Scientist: The target is a phosphopantetheine--protein transferase domain protein from Gardnerella.

Target sequence: MIAGIGCDVVNVADFAQQMQDGNGWRSLFSTRELRQCAMRAQLKNDAEAIHVAARWAGKEAVIKAWCEAMSTLGLQYPYTLDNTPWASIEILDDSHGCPSVHLDAAVNEKLMQSLSTVPMIKTHNGLSIRWHVSLSHDGLLEDASAIASAFVILEIV

Starting minibinder: GDAARQAVLRRIRAFVRQRPSKAALIAEFKRLFAKYEEDSNMSMRLWYLYLKVRRYGPDFVDQ

Colleague: All structures and binding effects here are computed predictions, not experimental findings.

Scientist: The first round puts leucine in place of the binder's Ile12. Does that raise binding?

Colleague: It doesn't; predicted binding falls, so the starting design remains the current lead. Neither side chain at this helix 1 position steadily touches the target. Binder Trp47 loses its contact with target Gln18, but the link to the mutation is unclear.

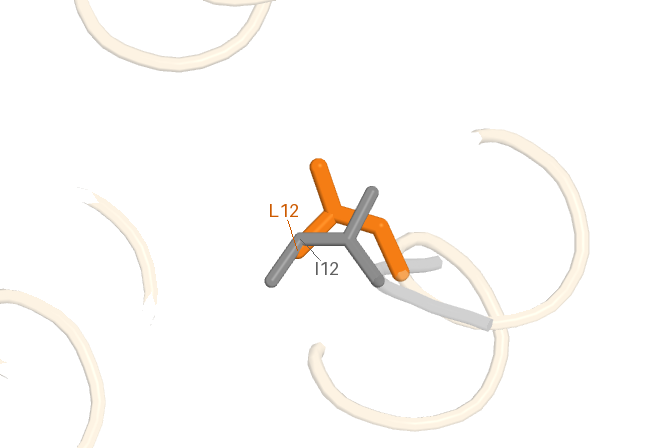
Leucine in place of binder Ile12, with the old side chain gray and the new one orange; target residues, blue in close-ups, are too distant to appear here. Throughout, dashed lines are the polar contacts of just the one model drawn; the text goes by what most predictions agree on, which may be fewer bonds.

Scientist: With glycine in place of Ser40, is the binder stronger or weaker?

Colleague: Much stronger in the predictions, and this becomes the current lead. In helix 3, serine and glycine alike only graze target Ser27, so the contacts don't explain the gain. Glycine may allow a backbone shape that seats the helix better.

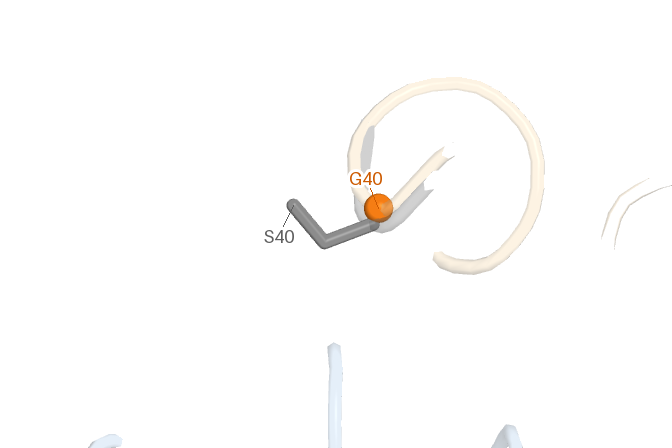
Glycine in place of binder Ser40, with no target residue near enough to show.

Scientist: Would tyrosine in place of the binder's Arg54 be worth keeping?

Colleague: No, modelled binding declines. The helix 3 arginine lies against target Gln18 and forms a salt bridge with Asp21, while tyrosine rests on target Asp14 and Gln18. Binder Met44 also stops packing against target Ser27 and Pro85, so the bulky ring may be shifting the helix.

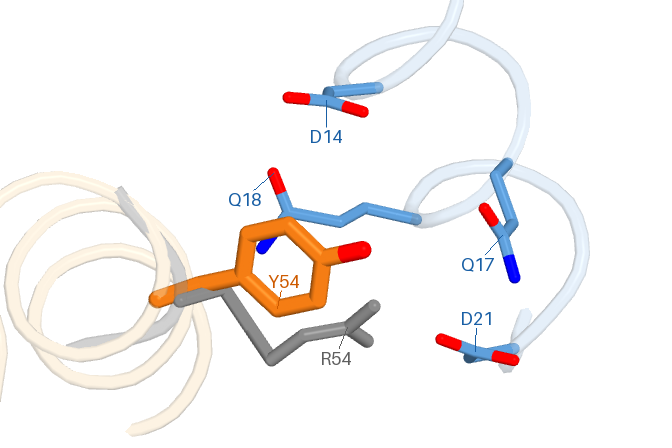
Tyrosine in place of binder Arg54, with target Asp14, Gln17, Gln18 and Asp21.

Scientist: True or false: with lysine in place of Arg45, the binder holds less tightly than the current lead.

Colleague: False; predicted binding is roughly equal, and arginine stays. From helix 3, lysine still leans on target Asp82 but lacks arginine's hydrogen bond to that residue's backbone. Binder Met44 also loses touch with target Pro85. Neither contact appears essential.

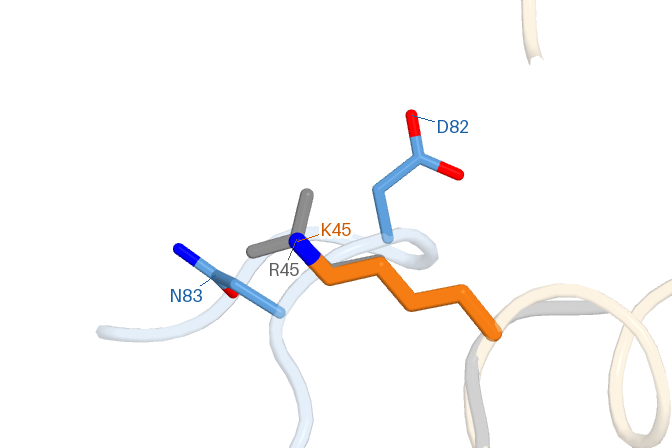
Lysine in place of binder Arg45, beside target Asp82 and Asn83.

Scientist: I'm thinking about aspartate in place of Leu51 for the binder. Worth it?

Colleague: Probably not; binding is predicted to fall sharply. This helix 3 leucine nestles against target Phe15, Gln18 and Trp56. Aspartate trades that packing for a hydrogen bond to Trp56 and brings a negative charge close to target Glu60, probably a poor fit for a greasy patch bordered by an acid. Binder Met44 and Trp47 lose contacts too.

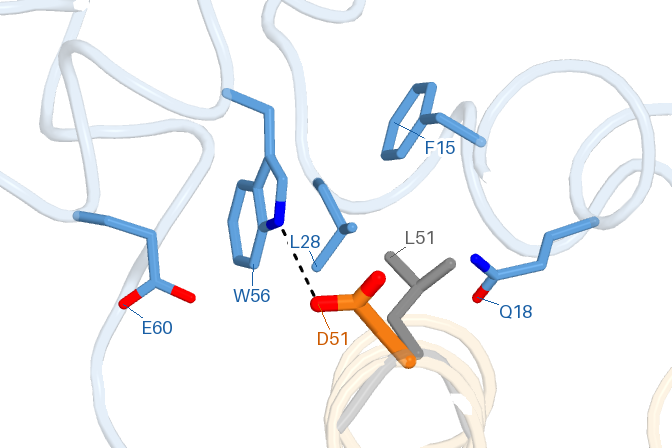
Aspartate in place of binder Leu51, with target Phe15, Gln18, Leu28, Trp56 and Glu60.

Scientist: Should I prioritize a binder with asparagine in place of Arg54?

Colleague: No particular reason to; computed binding is about unchanged, so the current lead stands. Asparagine keeps the contact with target Gln18 and gives up the salt bridge to Asp21. That bridge therefore looks dispensable, which suggests tyrosine's trouble here comes from its size or shape.

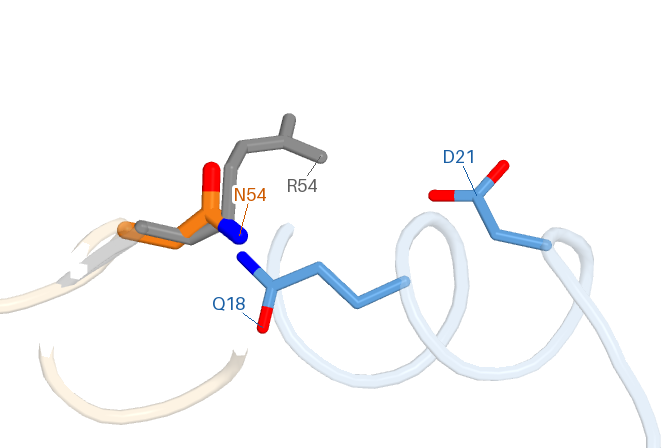
Asparagine in place of binder Arg54, beside target Gln18 and Asp21.

Scientist: Tell me whether proline in place of the binder's Arg13 raises binding.

Colleague: It doesn't; it lowers predicted binding. Arginine reaches from helix 1 to form a salt bridge with target Asp82, whereas proline makes no lasting contact. Proline also lacks the backbone amide hydrogen that a helix uses, so lost attraction and a disturbed helix could both contribute.

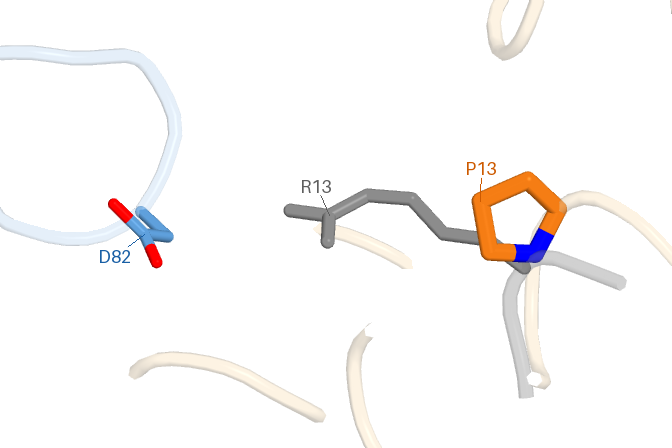
Proline in place of binder Arg13, with target Asp82.

Scientist: Does asparagine in place of Ile26 make a stronger binder than the current lead, or a weaker one?

Colleague: A weaker one, as modelled. Isoleucine, in helix 2, just brushes target Asp21, and asparagine has no stable contact. With so little changing at the interface, the cost may lie within the binder, since asparagine is more polar and less suited to helices.

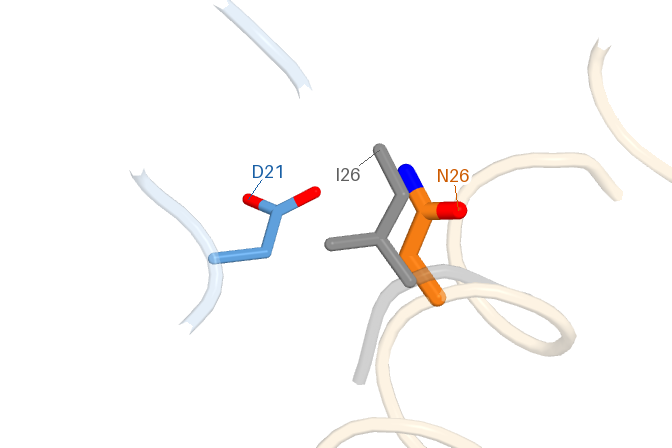
Asparagine in place of binder Ile26, with target Asp21.

Scientist: If the binder had lysine in place of Arg11, would that be worth keeping?

Colleague: Not especially; expected binding barely changes, and the mutation is left behind. Neither residue at this helix 1 position engages the target consistently. Both are positive and comfortable in a helix, which probably explains the tolerance.

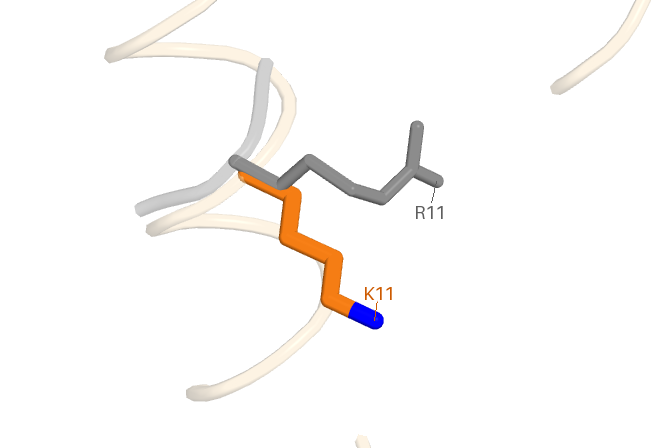
Lysine in place of binder Arg11, with no target residue close enough to draw.

Scientist: True or false: lysine in place of the binder's Arg55 loosens binding.

Colleague: False; it is predicted to bind more tightly, and Lys55 joins Gly40 in the current lead. Both arginine and lysine reach from helix 3 to make a salt bridge with target Asp8 and a hydrogen bond to the Val9 backbone. The unchanged contacts offer no explanation, though lysine's compact charged tip may fit more easily.

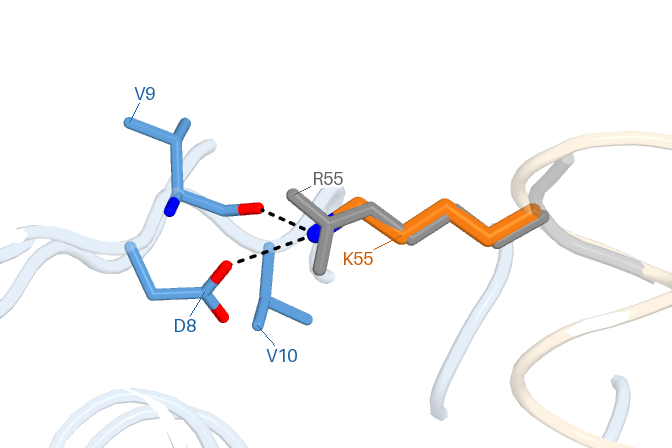
Lysine in place of binder Arg55, with target Asp8, Val9 and Val10.

Scientist: What about methionine in place of the binder's Leu51? Is that worthwhile?

Colleague: Probably not; a drop in binding is predicted. Methionine still touches target Phe15 and Trp56 but exchanges Gln18 for Leu28, and binder Phe33 loses contact with target Asp21. Taken with the aspartate round, this suggests the site prefers leucine's branched shape as well as its nonpolar character.

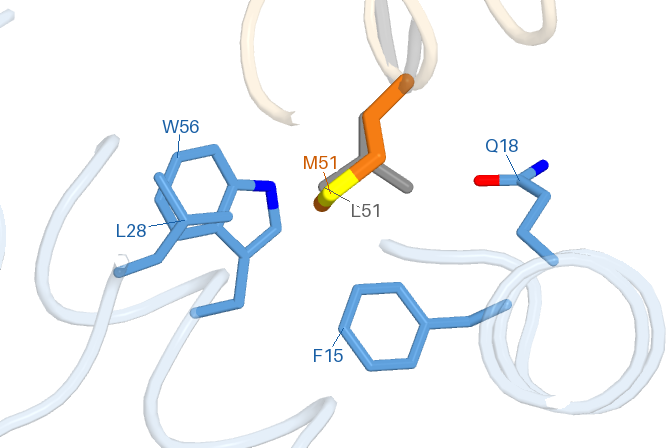
Methionine in place of binder Leu51, among target Phe15, Gln18, Leu28 and Trp56.

Scientist: When choosing binders to make, should I prioritize arginine in place of Tyr50?

Colleague: No, move it well down; predicted binding falls steeply. The helix 3 tyrosine lies against target Gln18 and Asp21 and hydrogen bonds to Asp21. Arginine touches and hydrogen bonds to Gln18 and forms a salt bridge with Asp21, but other contacts rearrange. For instance, binder Arg5 replaces Arg13 as the partner of target Asp82, and binder Met44 loses its backbone hydrogen bond to target Ser27. The new charge pair apparently cannot replace tyrosine's fit.

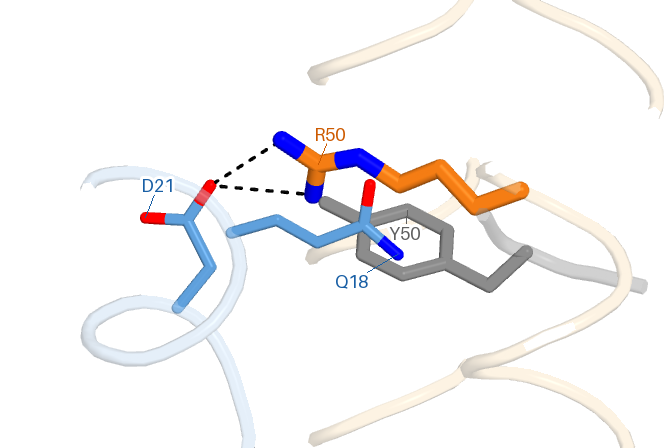
Arginine in place of binder Tyr50, beside target Gln18 and Asp21.

Scientist: Does asparagine in place of the binder's Tyr50 raise binding?

Colleague: It doesn't; computed binding goes down. Asparagine hydrogen bonds to target Gln18 but loses the ring's packing and the bond to Asp21, perhaps because it is too short. Among other shifts, binder Met44 gains contact with target Leu28 while losing Pro85, Trp86 and its hydrogen bond to Ser27.

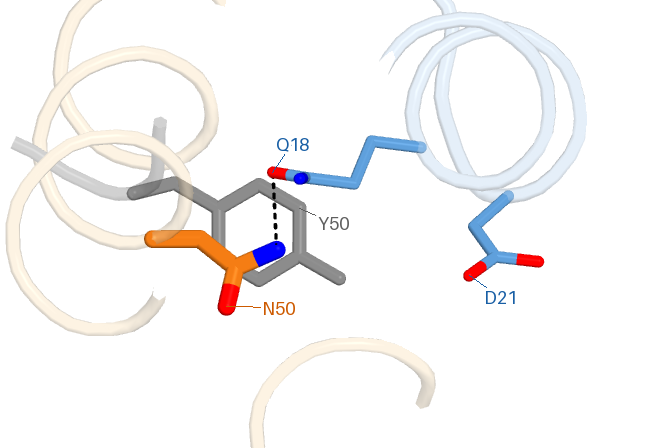
Asparagine in place of binder Tyr50, with target Gln18 and Asp21.

Scientist: Which describes the binder with tyrosine in place of Lys30: stronger or weaker?

Colleague: Far weaker, by prediction. Lysine in helix 2 rests against target Asp21 and forms a salt bridge with it. The variant cannot be placed reliably on the target, so its contacts are unknown. A bulky neutral ring is plausibly a poor substitute for a flexible positive side chain there.

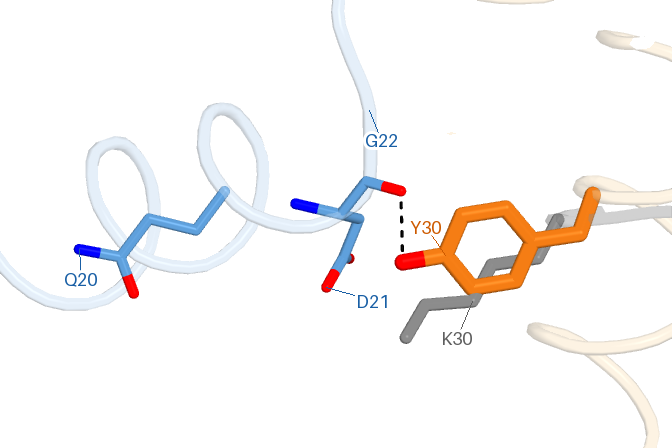
Tyrosine in place of binder Lys30, with target Gln20, Asp21 and Gly22.

Scientist: Would methionine in place of the binder's Tyr48 be worth adopting?

Colleague: Not especially; modelled binding hardly moves, so tyrosine stays. From helix 3, the ring contacts target Trp56, Leu81 and Trp86. Methionine keeps Leu81 and Trp86, while binder Met44 slips off target Pro85. A sizeable hydrophobic side chain seems sufficient here, even without a ring.

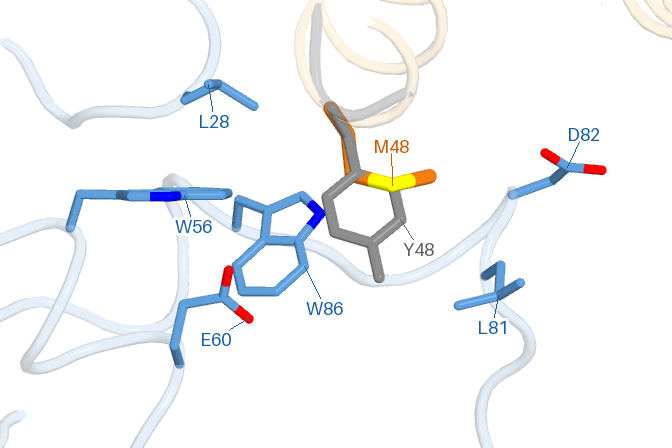
Methionine in place of binder Tyr48, with target Leu28, Trp56, Glu60, Leu81, Asp82 and Trp86.

Scientist: True or false: the binder with phenylalanine in place of Tyr50 binds less tightly than the current lead.

Colleague: True, it is predicted to bind much less tightly. The ring still sits against target Gln18 and Asp21, but without the hydroxyl it cannot hydrogen bond to Asp21. Binder Phe33 loses contact with that aspartate too. Covering a charged group without offering it a partner may be costly, which could explain why the smaller, polar asparagine suffers less.

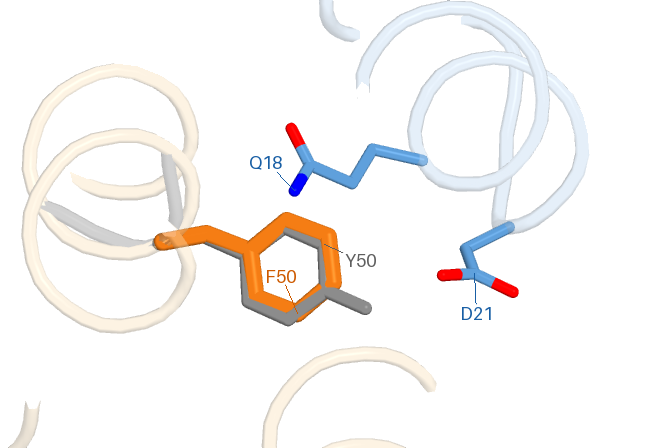
Phenylalanine in place of binder Tyr50, beside target Gln18 and Asp21.

Scientist: I'm considering tryptophan in place of the binder's Lys55. Worth it?

Colleague: Probably not; a large loss of binding is expected. Lysine pairs with target Asp8 and hydrogen bonds to the Val9 backbone, whereas the variant's position on the target is too uncertain to assign contacts. Since both lysine and arginine suit this spot, lost charge and added bulk are plausible causes.

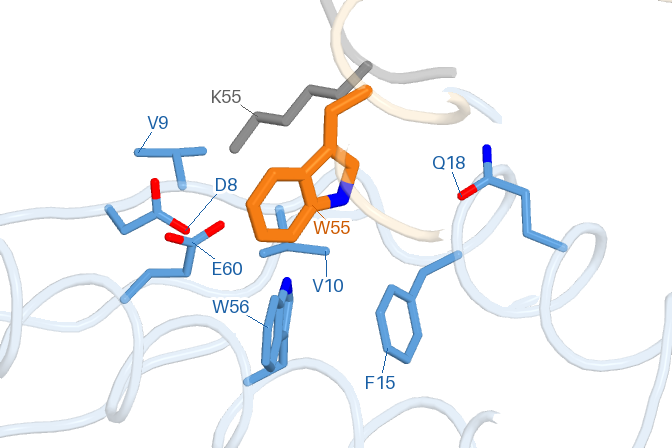
Tryptophan in place of binder Lys55, overlaid on the earlier design's pose, with target Asp8, Val9, Val10, Phe15, Gln18, Trp56 and Glu60.

Scientist: Which design comes out best overall?

Colleague: The one with glycine in place of Ser40 and lysine in place of Arg55. It is predicted to bind far better than the start, and its interface is modelled with confidence.

Final sequence: GDAARQAVLRRIRAFVRQRPSKAALIAEFKRLFAKYEEDGNMSMRLWYLYLKVRKYGPDFVDQ

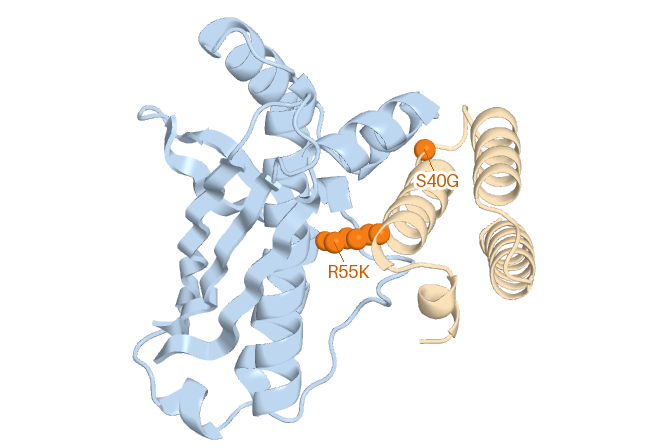
The final complex, with the target pale blue, the binder pale orange and the side chains that differ from the start as orange spheres.

Scientist: So what does this target want from a binder?

Colleague: The predictions favor a hydrophobic face on helix 3, edged with partners for the target's acidic residues. On that face, binder Met44 meets target Pro85 and Trp86, and binder Trp47 meets a patch including target Trp25 and Leu28, though neither position is varied. Position 48 accepts tyrosine or methionine, while position 51 prefers leucine against target Phe15 and Trp56.

Around it, they favor binder Tyr50, hydroxyl included, and Lys30 at target Asp21, binder Lys55 at target Asp8, and binder Arg13 at target Asp82. Binder Lys52 pairs with target Glu60 but is untested. Glycine is strongly favored over serine at position 40, while lysine at 11 or 45 and asparagine at 54 are tolerated.

The predictions argue against a negative charge at binder position 51, replacing Tyr50, and putting bulky rings at 30, 54 or 55. They also disfavor proline at 13, leucine at 12 and asparagine at 26; those last two show that residues with little or no target contact can still matter.